User: A phenylalanine on one of the target's helices lies in the middle of this site, near a loop that carries a proline and another phenylalanine. The target is the UPF0102 protein TTHA0372 from Thermaceae, and the binder is an 86-residue minibinder.

Target sequence: MGALRGRWAEEEALRFLLGKGYRLLWRNRRTPFGEVDLFMEKDGVYVVVEVKQRASARFGAPLEAITPGKVRRLLQSARFLLGRDDLPVRLEAVLVHGTPKDFRLEHLVLEL

Starting binder: MKLNMKQAAILGYNLYRADSKYPGFFREFSEKQGFSDEDIETFKNFLDFFKENPDEFPPEGEPLEFSSREEALDQLSDLLDELLNQ

Structure prediction before any mutation:
Amino acid sequence: MGALRGRWAEEEALRFLLGKGYRLLWRNRRTPFGEVDLFMEKDGVYVVVEVKQRASARFGAPLEAITPGKVRRLLQSARFLLGRDDLPVRLEAVLVHGTPKDFRLEHLVLEL
Amino acid sequence: MKLNMKQAAILGYNLYRADSKYPGFFREFSEKQGFSDEDIETFKNFLDFFKENPDEFPPEGEPLEFSSREEALDQLSDLLDELLNQ
């Protein structure tokens, strides 16, 4: 996620999730395992949300999937931020397609 | 290695401090303890993180103090054993 491009996309993702009843705990938190874009809570469950920005669908099929390695690092980051390993954590992504003037959001659950 | 995240952060912070004081400390300690490649990666992440964020996540308790490289190796080994036996 680029700093300037990710800022608008992240703001839209945050607004979207807040509208769905998520509560923001932290954003852009650094950990030994990477940076967590949005760390949120919904219905008593902690949620790590990765925000991915794509310029346009006209660039063809997305190649940048969230890999199993990234999923593991996001989970490690959540455990670091919580200071414990025994709490349920859900991993989600918000894909922001397009530009600030013309964008669409796709909301995904990353792990079962 | 079976440390929970809090225990790993405690060990990682003290490894960072020893490595900052004694060049090559982390490599020597890792070899003596037989760290797996995964363990080495994990604690390198902690060392890099604490180097850039020295005050952001201090572990609980008093940081270890070292009067020599040999003492640091012994103290970190004792700390690891203590953490693994919790």
């Amino acid at each position: 996620m680029g700093a300037l491009r990710g800022r608008w996309a992240e703001e839209e993702a945050l607004r979207f999730l807040l509208g769905k009843g998520y509560r923001l705990l932290w954003r852009n938190r650094r950990t030994p395992f990477g940076e967590v874009d949005l760390f949120m809570e919904k219905d008593g469950v902690y949620v790590v949300v990765e925000v991915k920005q794509r310029a346009s669908a006209r660039f063809g099929a997305p190649l940048e999937a969230i890999t199993p390695g990234k999923v593991r690092r996001l989970l490690q980051s959540a455990r670091f931020l919580l200071g414990r390993d025994d709490l349920p954590v859900r991993l989600e992504a918000v894909l922001v397609h397009g530009t600030p003037k013309d964008f669409r959001l796709e909301h995904l659950v990353l792990e079962l | 290695m079976k440390l929970n995240m809090k225990q790993a952060a405690i060990l990682g912070y003290n490894l960072y401090r020893a490595d900052s004081k004694y060049p090559g400390f982390f490599r020597e300690f890792s070899e003596k303890q037989g760290f797996s490649d995964e363990d080495i990666e994990t604690f390198k992440n902690f060392l890099d993180f604490f180097k850039e964020n020295p005050d952001e996540f201090p572990p609980e308790g008093e940081p270890l103090e070292f009067s020599s490289r040999e003492e640091a190796l012994d103290q970190l080994s004792d700390l690891l054993d203590e953490l693994l036996n919790q």

How do the two meet?

Reply: That central residue is the target's F80. The binder touches it with M5 on helix 1, F46 and F49 on helix 3, and F57 in a loop, while binder N45 rests against the target's P32. All structures here are computed, and every verdict on binding comes from a prediction about the interface, not a measurement. Each trial is compared with the parent sequence, the best design up to that point.

User: What does A9Y/E38F/N53D do?

Reply: Predicted affinity falls. Binder Y9 leans on the target's F80, which alanine only grazed, F38 brushes Q76, and D53 stays as marginal to R30 as asparagine was. The target's R30 also gains a salt bridge from binder E52 and a hydrogen bond from the backbone of F49. These added contacts don't explain the decline, and no single swap can be blamed.

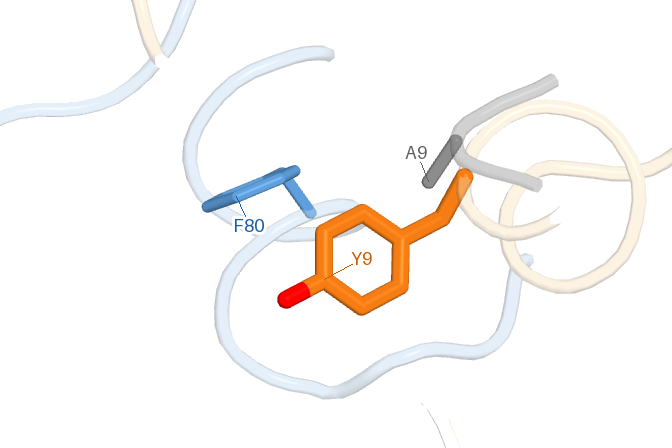
A9Y beside the target's F80, with the old side chain gray, the new one orange and target residues blue. In every panel, a dashed line is a polar contact in that particular model; some don't hold up in repeat predictions, and the text doesn't count them.

User: And M5Q/F49L/E56Q?

Reply: Predicted affinity falls sharply, and the binder can no longer be placed reliably. In the parent sequence, M5 lies among the target's F33, Q76, R79 and F80, its backbone hydrogen-bonded to D85, while F49 covers R30, T31, P32 and F80. E56 has no lasting contact. Making the methionine polar and removing the ring probably costs nonpolar contact on both sides of F80.

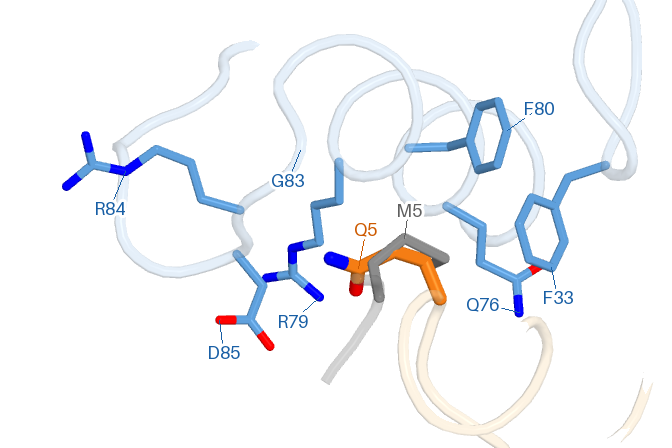
M5Q among the target's F33, Q76, R79, F80 and D85.

User: What about N4T alone?

Reply: This swap is expected to enhance affinity, and it joins the parent sequence. Position 4, in the loop just before the binder's M5, only skims the target's D85 as either asparagine or threonine, so the contacts offer no explanation. Threonine often caps the start of a helix, but so does asparagine.

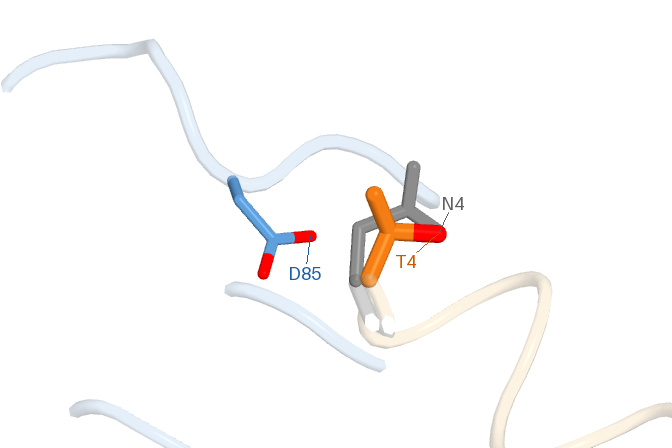
N4T near the target's D85.

User: How does E31K fare?

Reply: Predicted affinity is essentially unchanged, and the parent sequence keeps E31. Neither side chain makes a lasting target contact from this spot on binder helix 2, which is probably why reversing the charge matters so little.

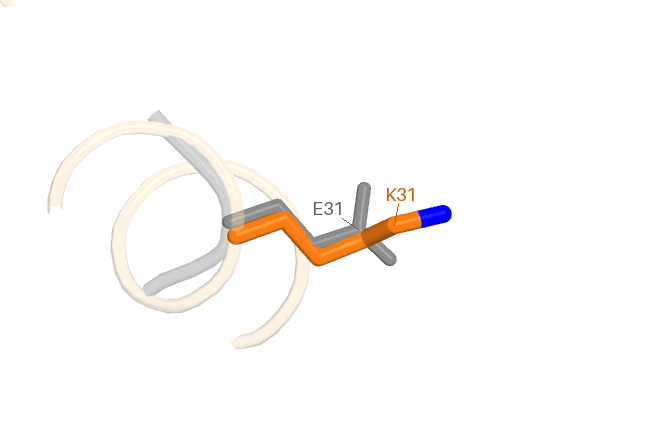
E31K, with no target residue close enough to draw.

User: What comes of M5E/F46S/F57A?

Reply: A large drop in predicted affinity, with no dependable binding arrangement. The binder's F46 normally nestles against the target's P32, F33 and F80, a surface that a small, polar serine can hardly cover. Glutamate at 5 would also bring a charge next to the target's aromatic rings. F57 has no consistent contact in this parent sequence, so the other two swaps are likelier causes.

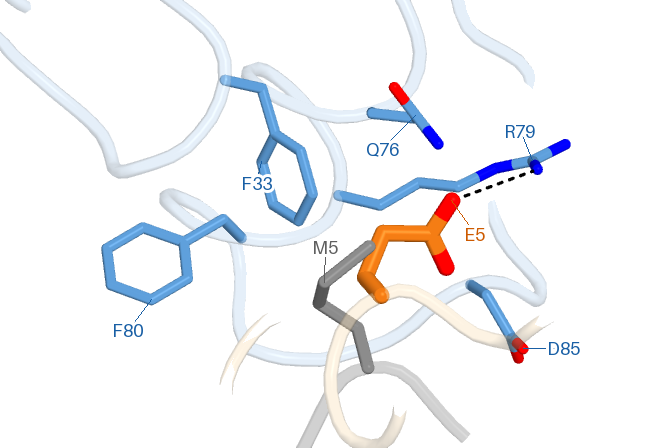
M5E with the target's F33, Q76, R79, F80 and D85.

User: And F49V/F57I?

Reply: The pair is expected to reduce affinity greatly, and the binder's position becomes uncertain. Both new residues are hydrophobic, but short, branched valine probably cannot span the target's R30, T31, P32 and F80 as the binder's F49 does. With F57 not steadily engaged, suspicion falls mainly on position 49.

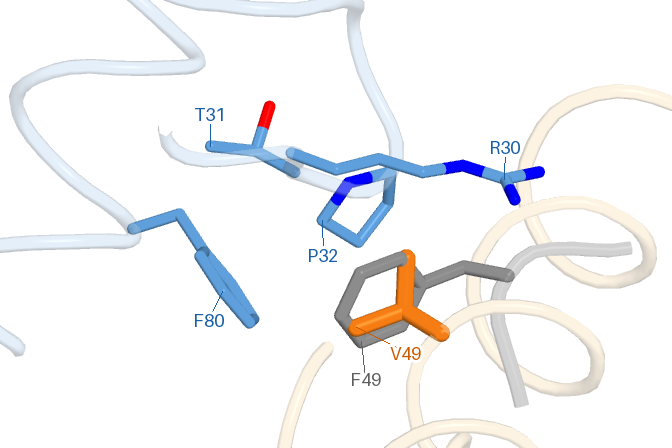
F49V facing the target's R30, T31, P32 and F80.

User: What happens with T4A/N45A/F49R?

Reply: Predicted affinity falls steeply, and the binder docks differently. Its R49 still touches the target's F80 and hydrogen-bonds to the backbone of L81, but gives up R30, T31 and P32. Binder A45 meets F80 as well as P32, and A4 still just grazes D85. The new hydrogen bond apparently cannot make up for the original fit.

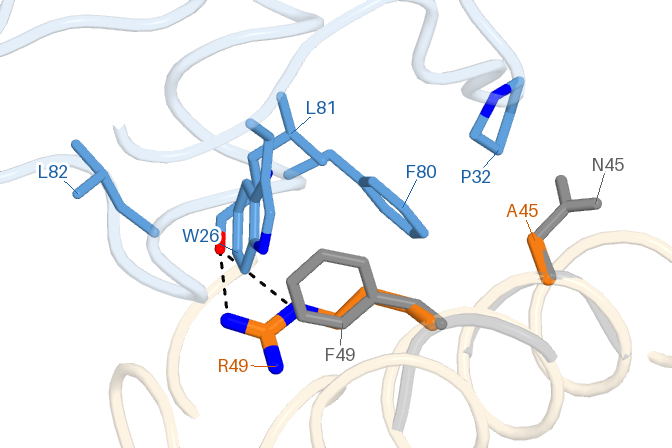
F49R and N45A near the target's W26, P32, F80, L81 and L82, with the old binder laid onto the new pose.

User: What does M5Y/N53Y give?

Reply: Much lower predicted affinity, and no trustworthy model of the complex. The binder's flexible M5 fits between the target's F33, Q76, R79 and F80, where a rigid tyrosine may be too bulky. The loop residue N53 is only at the fringe of the target's R30, though a ring there could also interfere.

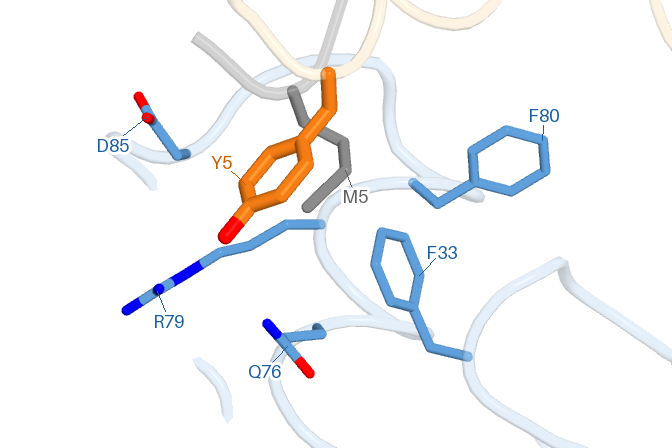
M5Y amid the target's F33, Q76, R79, F80 and D85.

User: How about F46L by itself?

Reply: Predicted affinity falls. Leucine at this position on binder helix 3 keeps the target's P32 and F80 but loses F33. As this is a lone swap, it suggests that the phenylalanine ring matters for reaching across the whole nonpolar patch.

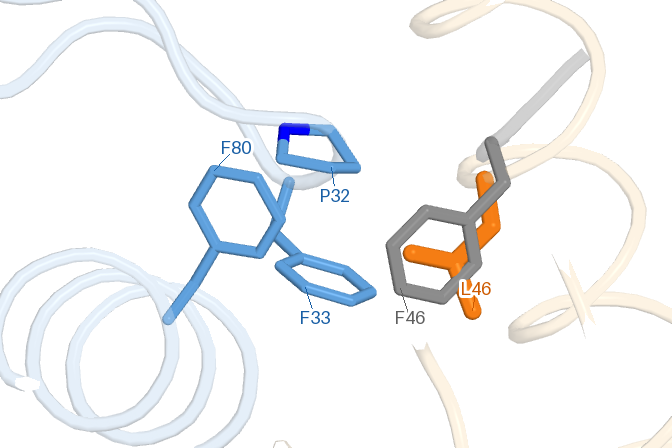
F46L against the target's P32, F33 and F80.

User: And F46V/F49L?

Reply: Together they are expected to reduce affinity severely, leaving the binding mode unresolved. These two binder rings sit a helical turn apart and share the target's P32 and F80. Smaller aliphatic side chains keep the greasy character but probably lose the broad, flat surfaces that suit a proline and a phenylalanine.

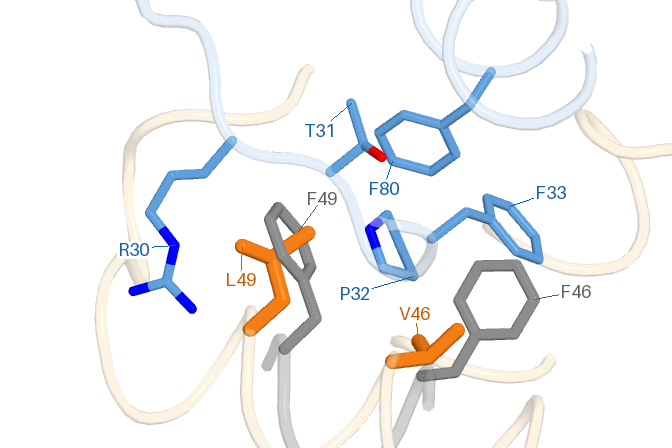
F49L and F46V with the target's R30, T31, P32, F33 and F80.

User: What is the outcome for E41V/F49M/F57L?

Reply: Predicted affinity drops a long way, and no convincing pose emerges. Of the three binder residues, only F49 is in steady contact in the parent sequence. Methionine is long and nonpolar, but may be too narrow to replace a ring over the target's R30, T31, P32 and F80.

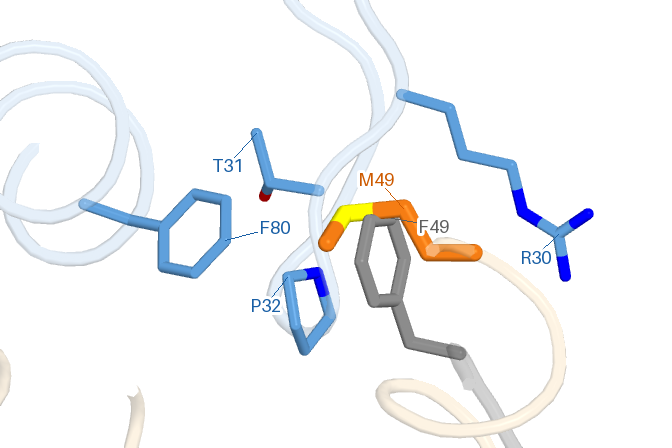
F49M next to the target's R30, T31, P32 and F80.

User: And K6H/F49N/F57Y?

Reply: This set is expected to reduce affinity substantially, and the placement is again unreliable. The binder's K6 only brushes the target's G83, and tyrosine keeps a ring at 57. The likeliest cause is F49N, which offers a small polar amide to the target's nonpolar P32 and F80.

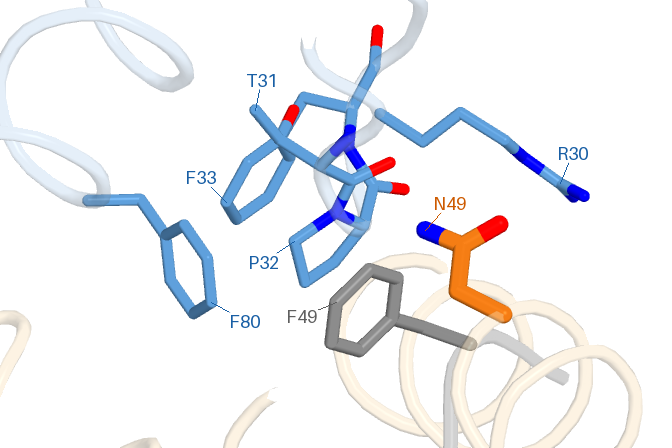
F49N near the target's R30, T31, P32, F33 and F80, with the variant laid onto the earlier design's pose.

User: What does F46N do alone?

Reply: Predicted affinity falls heavily, and this one swap is enough to leave the binder without a credible pose. Leucine kept part of the contact with the target's P32, F33 and F80, whereas asparagine is polar as well as smaller than the original ring. Both size and hydrophobicity therefore seem to count at binder position 46.

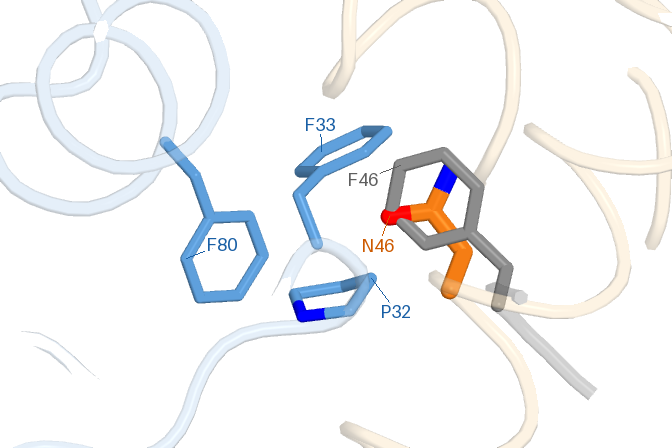
F46N by the target's P32, F33 and F80, with the variant laid onto the earlier design's pose.

User: How does M5L/F49Q turn out?

Reply: Predicted affinity is far lower, with no well-defined complex. Glutamine takes the binder's ring away from the target's P32 and F80, and branched leucine may fit less well than methionine between F33 and the target helix. Since other swaps at 49 also accompany large losses, this says little about leucine at 5.

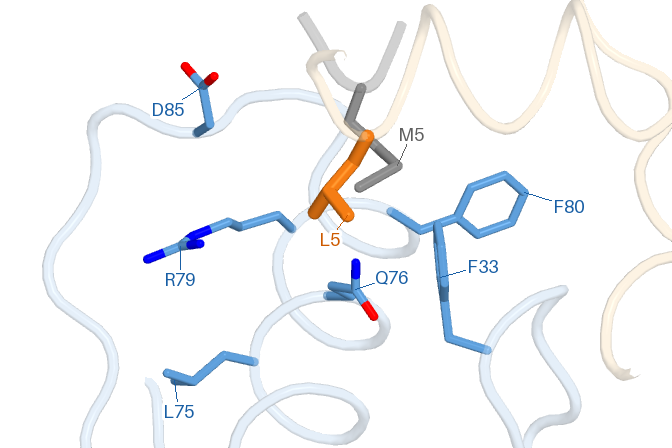
M5L among the target's F33, L75, Q76, R79, F80 and D85.

User: What about Y22F/N45G?

Reply: Predicted affinity rises, and both swaps enter the parent sequence alongside T4. Binder position 22 is in a loop, with no lasting target contact before or after. At 45, glycine only skims the target's P32, which asparagine rested against. Removing a polar side chain might let the neighboring F46 settle better, but that is a guess, and neither swap is tested alone.

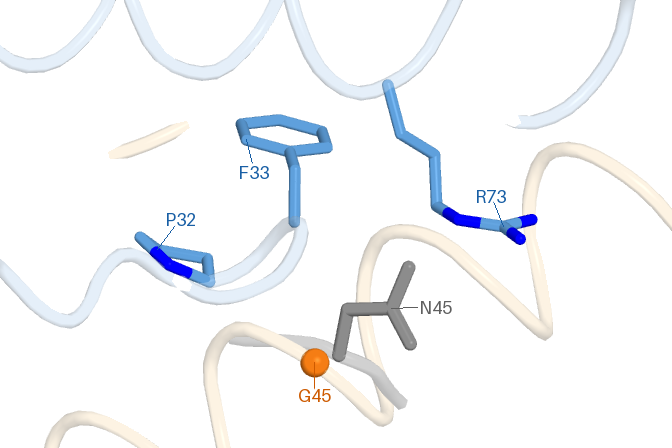
N45G near the target's P32, F33 and R73.

User: And A8K?

Reply: It leaves predicted affinity about level, so A8 stays. From binder helix 1, lysine just reaches the target's Q76, where alanine made no steady contact. Such a glancing touch seems to add little.

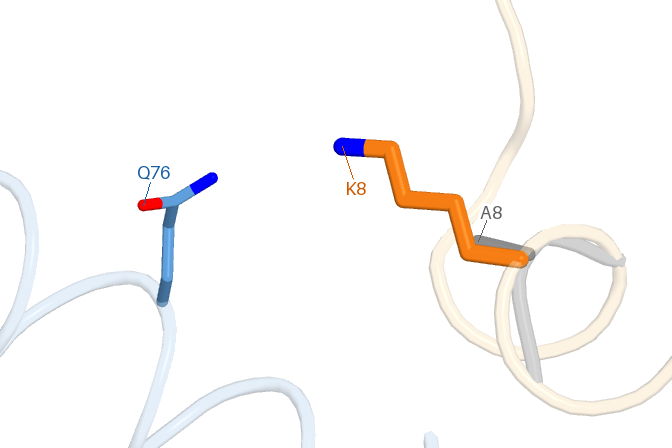
A8K beside the target's Q76.

User: What follows from A9N/L47I/E70Q?

Reply: The combination is expected to enhance affinity, and all three swaps are carried forward. Binder N9 now grazes the target's F80, while positions 47 on helix 3 and 70 on helix 4 remain out of steady contact. The clearer change is elsewhere, as the binder's F57 gains the target's R29 and L81. Better seating of that loop may explain the gain, but which swap brings it about is unknown.

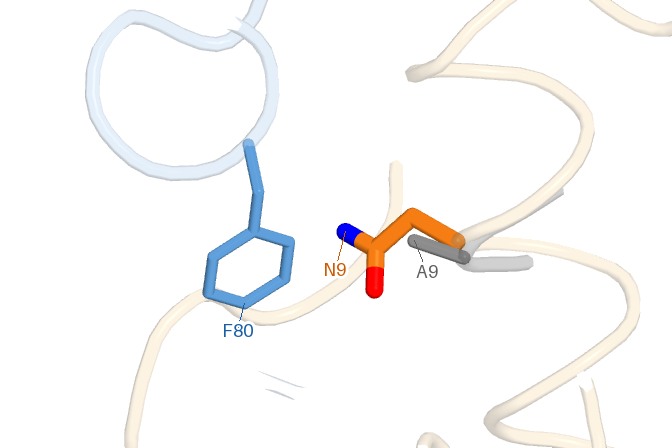
A9N next to the target's F80.

User: And N9I/E38L?

Reply: Predicted affinity holds roughly steady, and the parent sequence stands. Binder I9 sits more fully against the target's F80 than asparagine does. However, L38 cannot form the salt bridge that E38 now makes with the target's R72, and binder M5 loses Q76. The gain and losses may cancel.

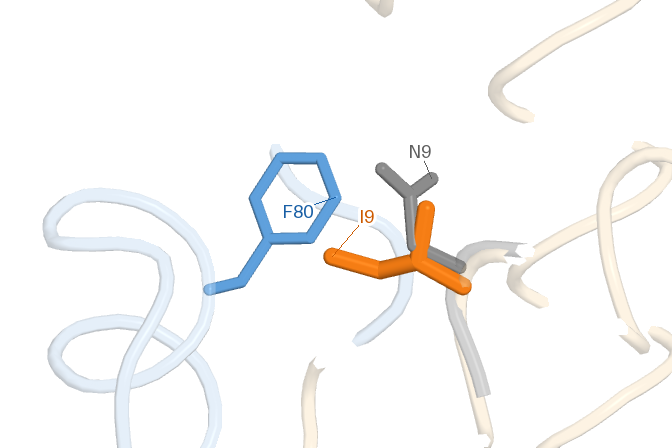
N9I beside the target's F80.

User: What does T42L/F49Y/F57R do?

Reply: Predicted affinity falls, so none of these is kept. Binder Y49 preserves the contacts with the target's R30, T31, P32 and F80, and L42 touches F33 as threonine did. But R57 loses the hold that phenylalanine had on R29, F80 and L81, and the salt bridge from binder E38 to R72 disappears. Arginine plausibly suits that nonpolar spot poorly, especially beside the target's positive R29, though the swaps are not separated.

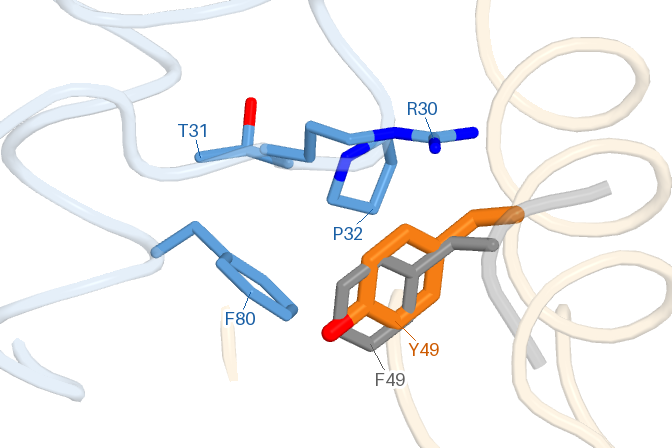
F49Y against the target's R30, T31, P32 and F80.

User: Which design comes out best overall?

Reply: The one carrying N4T/A9N/Y22F/N45G/L47I/E70Q. Its predicted affinity is far above that of the starting binder, and its interface is modelled with confidence.

Final binder: MKLTMKQANILGYNLYRADSKFPGFFREFSEKQGFSDEDIETFKGFIDFFKENPDEFPPEGEPLEFSSRQEALDQLSDLLDELLNQ

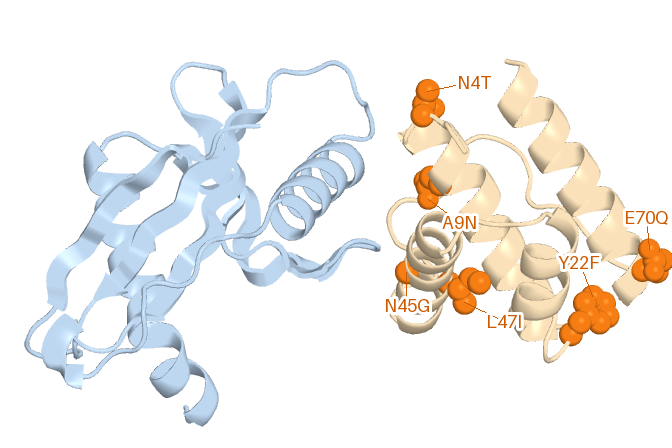
The final complex, with the target pale blue, the binder pale orange and side chains that differ from the start as orange spheres.

User: So what does this target want from a binder?

Reply: The predictions favor a nonpolar cluster around the target's F80, P32 and F33. The firmest evidence is for phenylalanine at binder position 46, where leucine lowers predicted affinity and asparagine lowers it greatly. Position 49 appears to need an aromatic ring across R30, T31, P32 and F80. Tyrosine keeps those contacts, while every nonaromatic replacement comes with a large predicted loss, though always alongside other swaps.

Methionine is favored at binder position 5, reaching F33, Q76, R79 and F80 with its backbone bonded to D85, although it too is never changed alone. Phenylalanine at 57 extends the cluster to R29 and L81, and binder T42 adds contact with F33.

At the rim, the best model pairs binder acids with target arginines: E38 and E56 form salt bridges with R72 and R29, and E41 lies against R73. The predicted gains come from swaps at the edge of the interface or away from it, with the central residues intact. The predictions argue against shrinking those central side chains, making them polar or charged, or assuming that extra contact with F80 is enough to improve a design.